What Changes Binding to a DUF5318 Domain-Containing Protein: a Nanobody Worked Through Trial by Trial

The target is a bacterial DUF5318 domain-containing protein, and the binder is a nanobody.

Target sequence: MQRKPSDQPRAPRPTFGRSKRSQLNVIDYTLAKRALLRDAQAGLQSVNELCDAHPELMRAAKYVGEPTRSDCPVCKKDKLVLLAYVYGDRLKQENGRVWSIDTGMRMAAADPDTCCYVVEVCRSCQWNHLREAFTGRQTATG
Starting binder sequence: QVQLVESGGGLVQVGGSLRLSCVVSGSTFSGQRIGWYRQAPGKRREMVADIYTPDFMMYAGSVKGRFTISRDNAKKTSYLQMNNVKPEDTGVYYCRLIESRAYWGQGTQVTVSS

Folding the sequences together gives this model.
Amino acid sequence: MQRKPSDQPRAPRPTFGRSKRSQLNVIDYTLAKRALLRDAQAGLQSVNELCDAHPELMRAAKYVGEPTRSDCPVCKKDKLVLLAYVYGDRLKQENGRVWSIDTGMRMAAADPDTCCYVVEVCRSCQWNHLREAFTGRQTATG
Amino acid sequence: QVQLVESGGGLVQVGGSLRLSCVVSGSTFSGQRIGWYRQAPGKRREMVADIYTPDFMMYAGSVKGRFTISRDNAKKTSYLQMNNVKPEDTGVYYCRLIESRAYWGQGTQVTVSS
Repeated sequence: MQRKPSDQPRAPRPTFGRSKRSQLNVIDYTLAKRALLRDAQAGLQSVNELCDAHPELMRAAKYVGEPTRSDCPVCKKDKLVLLAYVYGDRLKQENGRVWSIDTGMRMAAADPDTCCYVVEVCRSCQWNHLREAFTGRQTATG
Repeated sequence: QVQLVESGGGLVQVGGSLRLSCVVSGSTFSGQRIGWYRQAPGKRREMVADIYTPDFMMYAGSVKGRFTISRDNAKKTSYLQMNNVKPEDTGVYYCRLIESRAYWGQGTQVTVSS
């Protein structure tokens, strides 16, 4: 059993050992992001075409986006915010809704058919890209 | 020279179904985001569906639950399955691929009749 963490806004309750993040399959989109930006810049074309966040995504970023310390890679005028979208066959009316990162990860860990997609968004220029995806598998390795 | 060619448009009755296809050439089509947009006469082009991964898609509220976007990387093709169509779904449908820039197809007309 891991030591209980200090009290904070995301403080966990007593847990079953390792954090739930370490028990998830993680897909990292950082290399895909870097390749997209490199290719756009190499083509001498405006990267503004990549700043195309949908209106629904922009509203979510404004009202429920979780702030980061990372600068927007395009405009460099604002910090990125993160959104967690959770998809799964058993979510019914909750399917595809936005959640906090921690809640999304818990949902993915609880159901192997549930995936949590983390999207980064710039509220200033509308840059957006997948950052990570977490899929919960209830494997024997626990 | 990336090219996108839409097909499958036509006349469809209210409540009916239609499947659009977008075939991509000149691209590896192996991770690039692709989406469908539509434009009715006198209106702005609007997003219909966008697919980031085979399992992560975003839909306009007006089509959610009725339309399904998918992709087949081996055939370099994206599909838009349109079910339970309504008169307001009438318009020219375009696919859009994000690679080093945005690439657009020529569009395919969908007309929903009563």

Every structure and every binding outcome described here is computed, not measured in a laboratory. Residues are numbered in order along each chain as shown.

Trial 1 takes the starting design as the reference and makes two changes: Y52W in the second binding loop (CDR2) and A102V in the third (CDR3). What happens when one aromatic side chain replaces another, and a small nonpolar one grows a little?

Result: Y52W/A102V is predicted to bind far better, and it becomes the reference. The binder's Tyr52 hydrogen-bonds to the target's Asn128 and rests against Leu130. Trp52 gives up that hydrogen bond but reaches more of the surface: His54, Leu57, Val119, Asn128, His129 and Leu130. Val102 stays against the target's Glu49, as Ala102 did. Elsewhere, the binder's Arg33 trades a salt bridge with the target's Asp52 for a hydrogen bond to Asn128. A likely reason for the gain is the larger aromatic surface of Trp, though the two changes are not separated.

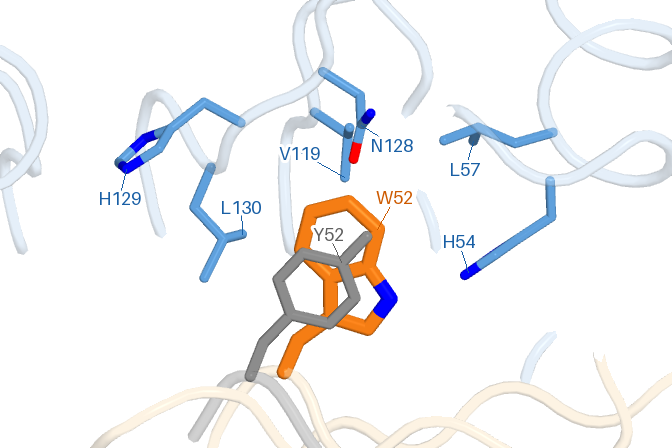
Close-up of Y52W, with the old side chain in gray, the new one in orange and the target's His54, Leu57, Val119, Asn128, His129 and Leu130 in blue. Each close-up shows one of several predicted models, with close polar atoms joined by dashes; some don't hold up in repeat predictions, and the text doesn't count them.

Trial 2 changes F56Y in CDR2 and I98T in CDR3. Can Phe56 take on a hydroxyl group while Ile98 becomes smaller and more polar?

Result: F56Y/I98T is predicted to bind far worse, so the reference stays. In the reference, Phe56 sits among the target's Tyr85, Tyr87, Tyr117, Val119 and Leu130, and Ile98 rests on Leu36. The variant is modelled in a different pose, where Tyr56 meets Pro5, Gln8 and Leu130 and its backbone hydrogen-bonds to Gln8. Thr98 now lies against Ala32. One plausible reason is that added polarity suits these largely nonpolar contacts poorly, but the pair cannot be split.

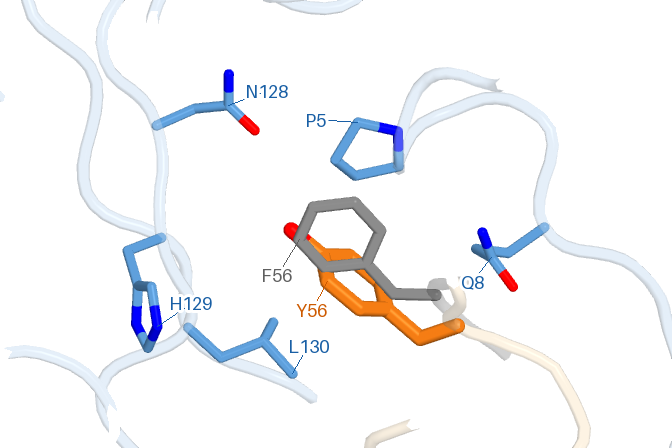
Close-up of F56Y, with the old binder laid onto the new pose and the target's Pro5, Gln8, Asn128, His129 and Leu130 drawn.

Trial 3 changes M57I in CDR2 and S100N in CDR3. Does a branched side chain suit position 57, and does a longer polar one suit position 100?

Result: the predicted affinity rises, and M57I/S100N becomes the reference. Residue 57 hydrogen-bonds to the target's Tyr87 through its own backbone, and that bond survives the change. At position 100, Ser merely rests against the target's Asp39, whereas Asn hydrogen-bonds to it. The binder's Thr53 and Asp55 also gain hydrogen bonds to Tyr117, while Met58 loses its contact with Tyr85. The longer, polar Asn probably helps by engaging acidic Asp39, though M57I may contribute too.

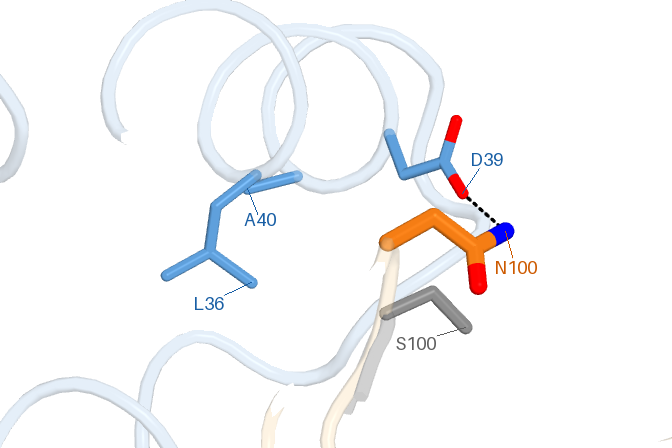
Close-up of S100N, with the target's Leu36, Asp39 and Ala40 drawn.

Trial 4 changes W52I in CDR2 and R101L in CDR3. Can plain nonpolar side chains stand in for an aromatic one and a charged one?

Result: a large predicted loss, and the reference is kept. In the reference, Trp52 covers the target's Leu57, Val119, Asn128, His129 and Leu130, while Arg101 forms a salt bridge with Asp39 and also touches Leu44. The model finds no trustworthy placement for the variant, so its contacts cannot be compared. Still, Ile has no aromatic ring and Leu has no charge to offer Asp39, which may account for the loss.

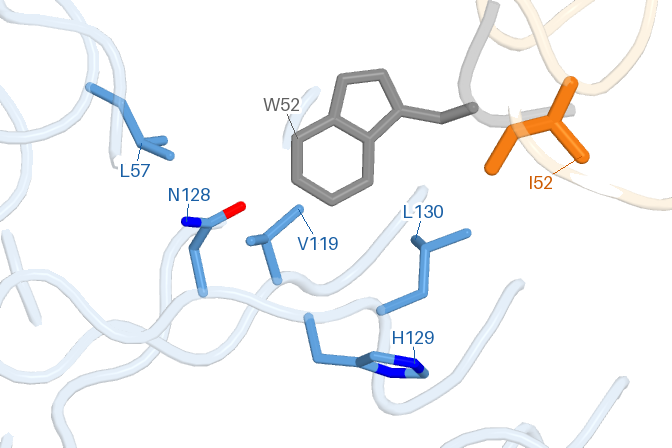
Close-up of W52I, with the variant laid onto the earlier design's pose and the target's Leu57, Val119, Asn128, His129 and Leu130 drawn.

Trial 5 makes four changes: S30G and Q32K in CDR1, P54V in CDR2 and E99D in CDR3. What can such a group do together?

Result: S30G/Q32K/P54V/E99D is predicted to bind better and becomes the reference. The contacts don't explain why. Positions 30, 32 and 54 have no lasting contact with the target before or after, and residue 99 only grazes Leu36 in both versions. The one recorded difference is a loss: the binder's Thr53 no longer hydrogen-bonds to Tyr117. The gain belongs to the group, and no single change can claim it.

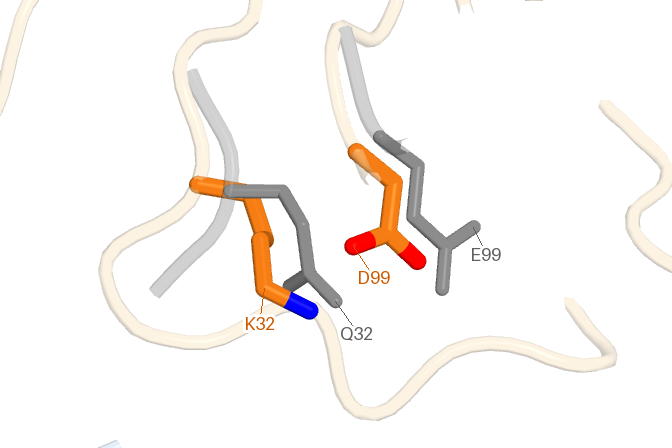
Close-up of E99D and Q32K, with no target residue close enough to be drawn.

Trial 6 changes W52A and M58R in CDR2, and N100S and V102A in CDR3. How does the interface fare with three side chains trimmed and one made long and positive?

Result: this variant is much less likely to bind, by the model, and the reference stands. Before the changes, Trp52 spans its nonpolar and polar neighbors, Met58 lies against the target's Leu57, and Asn100 hydrogen-bonds to Asp39. Val102 touches Gln45 and Glu49, and its backbone hydrogen-bonds to Gln45. Afterward no reliable pose emerges. Losing the bulk of Trp52 is a reasonable suspect, but four changes came together.

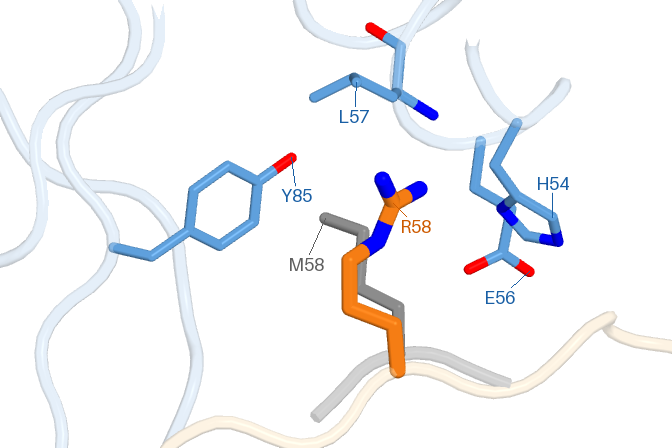
Close-up of M58R, with the variant laid onto the earlier design's pose and the target's His54, Glu56, Leu57 and Tyr85 drawn.

Trial 7 changes F56L in CDR2 and R96H in CDR3. Is a smaller nonpolar side chain enough at 56, and can His replace Arg at 96?

Result: F56L/R96H is predicted to bind worse, and the reference does not change. Phe56 loses its whole set of neighbors, since Leu56 keeps no lasting contact in what is now a different pose. Arg96 had a salt bridge with the target's Asp52; His96 instead hydrogen-bonds to Tyr87 and lies against it. The loss of the aromatic contacts at 56 may matter here, but the shifted pose blurs the comparison.

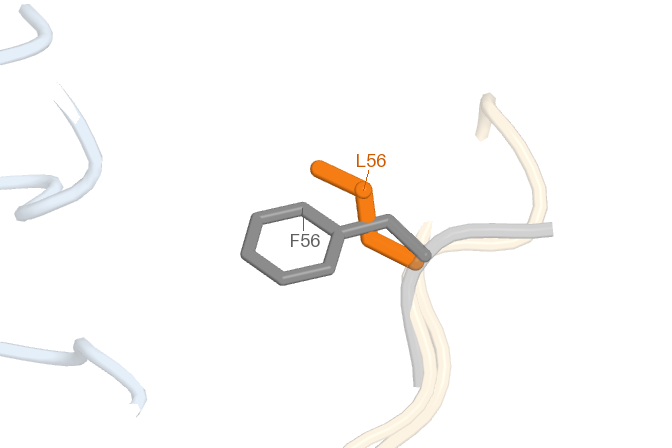
Close-up of F56L, with the old binder laid onto the new pose and no target residue close enough to be drawn.

Trial 8 changes Y59N at the end of CDR2 and R101K in CDR3. Is a positive charge at 101 all that is needed?

Result: predicted affinity falls sharply, and the reference remains. Arg101 pairs with the target's Asp39 and touches Leu44, but Lys101 lies against Gln45 instead and the salt bridge is gone. Residue 59 has only a faint contact either way, with Glu56 as Tyr and with His54 as Asn. Keeping the charge evidently did not keep the Asp39 pairing, which may explain much of the loss, though Y59N could share in it.

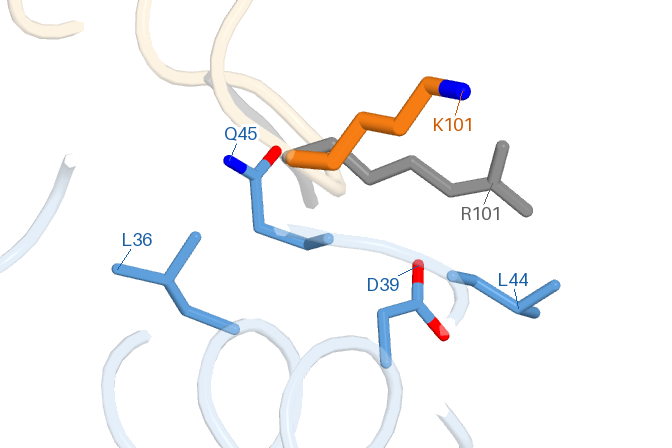
Close-up of R101K, with the target's Leu36, Asp39, Leu44 and Gln45 drawn.

Trial 9 changes F56L in CDR2 again, now with R96L in CDR3. What if position 96 loses its charge altogether?

Result: F56L/R96L is predicted to bind about as well as the reference, which is therefore kept. That is surprising from the contacts alone. Leu56 has no lasting contact, and Leu96 only brushes Tyr87 where Arg96 had paired with Asp52. The pose differs again, and the listed contacts don't show what makes up for these losses. The Arg96 salt bridge therefore cannot be called indispensable.

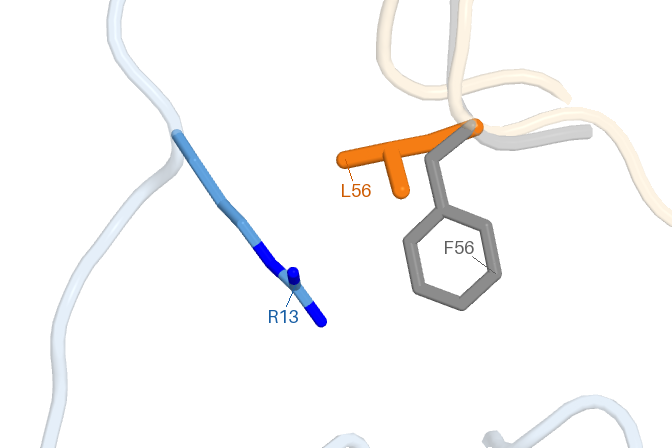
Close-up of F56L, with the old binder laid onto the new pose and the target's Arg13 drawn.

Trial 10 changes F56M in CDR2 and R101I in CDR3. Does a long, flexible nonpolar side chain serve at 56 while 101 becomes uncharged?

Result: F56M/R101I is predicted to bind far worse, leaving the reference in place. Phe56 had its cluster of Tyr85, Tyr87, Tyr117, Val119 and Leu130, and Arg101 had Asp39 and Leu44. The variant has no dependable modelled pose. Ile cannot form a salt bridge with Asp39, a likely part of the problem, but the share owed to F56M is unknown.

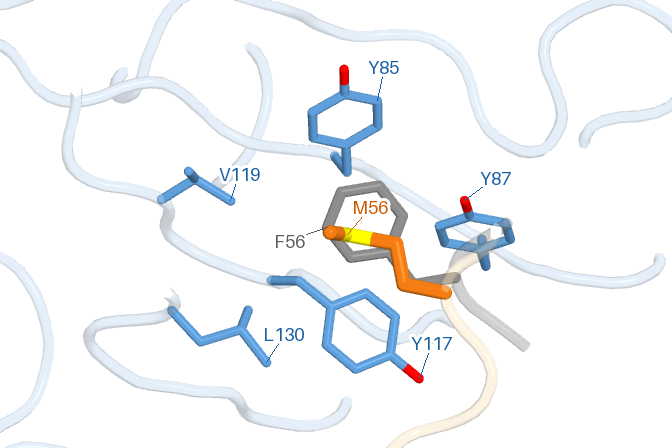
Close-up of F56M, with the target's Tyr85, Tyr87, Tyr117, Val119 and Leu130 drawn.

Trial 11 changes I98N and R101A, both in CDR3. What follows when one side chain turns polar and its neighbor shrinks?

Result: a large loss is predicted, and the reference holds. Ile98 rests on the target's Leu36, a contact that nearly vanishes with Asn98. Ala101 only grazes Leu36, Asp39 and Gln45, without the salt bridge. The binder's Arg96 gains a hydrogen bond to the backbone of Glu49, while Asp55 loses its hydrogen bond to Tyr117. Removing the charge opposite Asp39 probably hurts, and a polar side chain beside Leu36 may add to it.

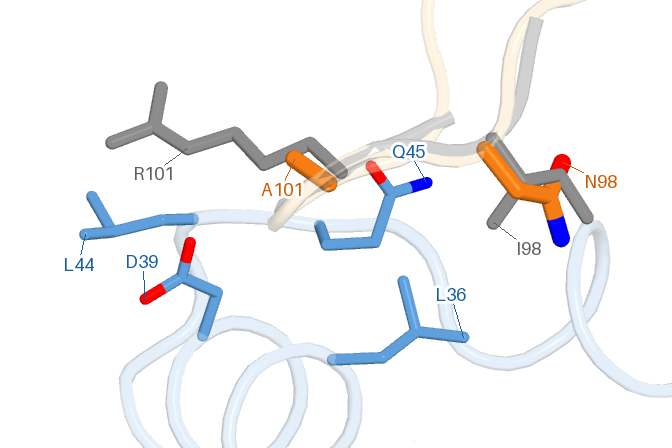
Close-up of R101A and I98N, with the target's Leu36, Asp39, Leu44 and Gln45 drawn.

Trial 12 changes R33T in CDR1 and T53K in CDR2. Can the positive charge move from one loop to the other?

Result: R33T/T53K is far less likely to bind, by the model, so the reference is unchanged. Arg33 had hydrogen-bonded to the target's Asn128, and Thr53 had rested against Tyr117 and Leu130. Neither replacement keeps a lasting contact, and the binder takes a different pose. Thr is shorter than Arg and uncharged, which may be why the contact at 33 is lost; the effect of T53K cannot be separated.

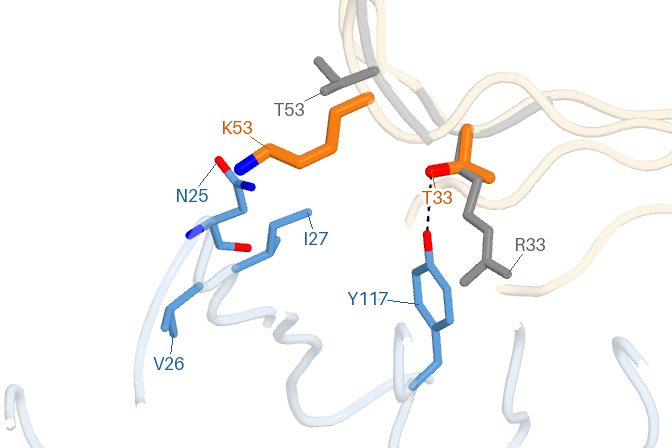
Close-up of T53K and R33T, with the old binder laid onto the new pose and the target's Asn25, Val26, Ile27 and Tyr117 drawn.

Trial 13 changes F56I and Y59L, both in CDR2. Can two nonpolar, non-aromatic side chains replace two aromatic ones?

Result: predicted binding is far worse, and the reference carries on. Ile56 still touches the target's Tyr87 and Tyr117 but loses Tyr85, Val119 and Leu130. Leu59 barely meets His54, much as Tyr59 barely met Glu56. The binder's Lys64 gains a salt bridge with Glu56 and Asp55 gains contact with Tyr87, while Trp52 loses Leu57. The smaller, non-aromatic Ile probably fills the space among these residues less well.

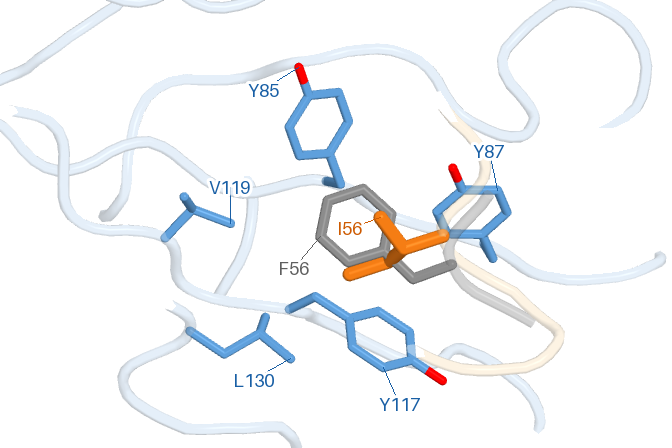
Close-up of F56I, with the target's Tyr85, Tyr87, Tyr117, Val119 and Leu130 drawn.

Trial 14 changes R96N and V102L, both in CDR3. Will a neutral polar side chain do at 96, and a slightly larger nonpolar one at 102?

Result: R96N/V102L comes with a predicted loss, and the reference stays. Asn96 merely brushes the target's Tyr87, without the salt bridge to Asp52. Leu102 moves to Tyr85 and Leu130, giving up Gln45, Glu49 and the backbone hydrogen bond to Gln45. The pose is different, so the contacts show a rearrangement without revealing which change drives it.

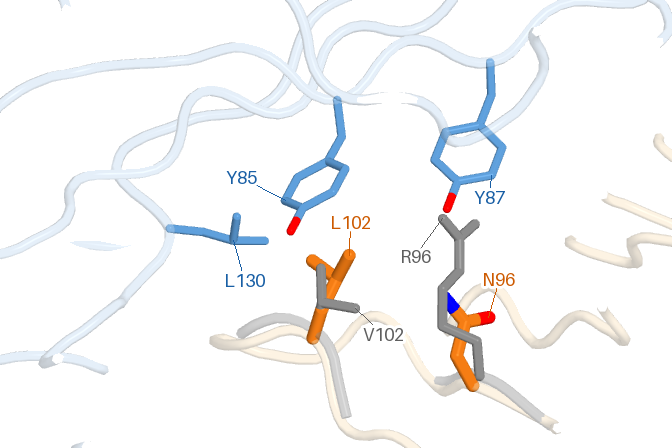
Close-up of V102L and R96N, with the old binder laid onto the new pose and the target's Tyr85, Tyr87 and Leu130 drawn.

Trial 15 changes F56Y and Y59S in CDR2. How does Tyr at 56 fare in this later reference, with a small polar residue at 59?

Result: F56Y/Y59S is predicted to bind far worse, and the reference is retained. Phe56 had its full cluster, while Tyr59 had only a weak touch on the target's Glu56. No firm pose is modelled for the variant. The extra hydroxyl on Tyr may again be unwelcome among the contacts of Phe56, though Y59S could also contribute.

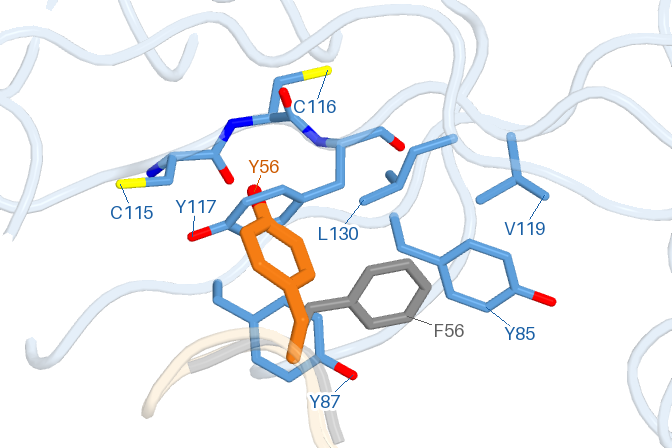
Close-up of F56Y, with the variant laid onto the earlier design's pose and the target's Tyr85, Cys115, Cys116, Tyr117, Val119 and Leu130 among the residues drawn.

Trial 16 changes V54T, F56W and I57L in CDR2, and D99E in CDR3. Would a larger aromatic side chain improve position 56?

Result: a large predicted loss, with the reference again kept. Phe56 had its cluster, Ile57 its backbone hydrogen bond to the target's Tyr87, and residues 54 and 99 little or nothing. The variant's pose is too uncertain to read. Trp may be too bulky for the space Phe56 occupies, but three other changes accompany it.

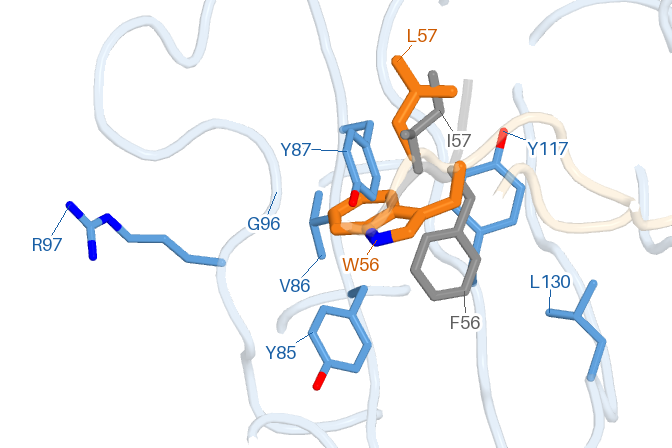
Close-up of F56W and I57L, with the variant laid onto the earlier design's pose and the target's Tyr85, Val86, Tyr87, Gly96, Arg97, Tyr117 and Leu130 drawn.

The overall best is the design from trial 5, predicted to bind far better than the starting one, with a confidently modelled interface.

Final binder sequence: QVQLVESGGGLVQVGGSLRLSCVVSGSTFGGKRIGWYRQAPGKRREMVADIWTVDFIMYAGSVKGRFTISRDNAKKTSYLQMNNVKPEDTGVYYCRLIDNRVYWGQGTQVTVSS

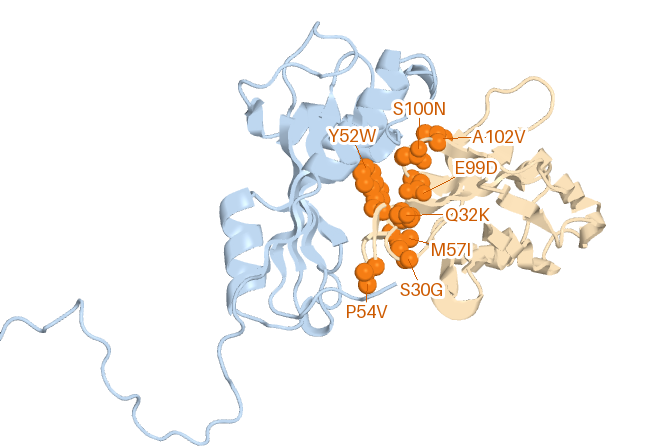
The whole final complex, with the target in pale blue, the binder in pale orange and the side chains that differ from the start as orange spheres.

What does this target want from a binder? Every trial combined changes, so these lessons are what the predictions favor, not proven single effects.

At position 52, they favor a large aromatic side chain, Trp above all, across the target's Leu57, Val119, Asn128, His129 and Leu130; Ile and Ala both appear in much weaker variants. At 56, Phe is the safest choice among Tyr85, Tyr87, Tyr117, Val119 and Leu130. Variants with Tyr, Trp, Met or Ile all fare far worse, while Leu is less clear, coming out worse once and about even once.

At 101, keep Arg opposite Asp39. Leu, Lys, Ile and Ala all occur in far weaker variants, so neither a nonpolar side chain nor a different positive one looks adequate. At 100, Asn suits Asp39 through a hydrogen bond. At 98, a nonpolar side chain such as Ile fits beside Leu36, and polar Thr and Asn are best avoided. At 102, Val is favored near Gln45 and Glu49, with less certainty about Ala and Leu.

Arg33 and Thr53 are worth keeping together, since changing both costs a great deal. Ile57 works while its backbone bonds to Tyr87. Arg96 pairs with Asp52 but looks more negotiable. Tyr59 hardly touches the target, yet every variant that changes it does far worse, always alongside another change, so caution is sensible there. Finally, the gain from the group at 30, 32, 54 and 99 shows that helpful changes need not make visible contacts.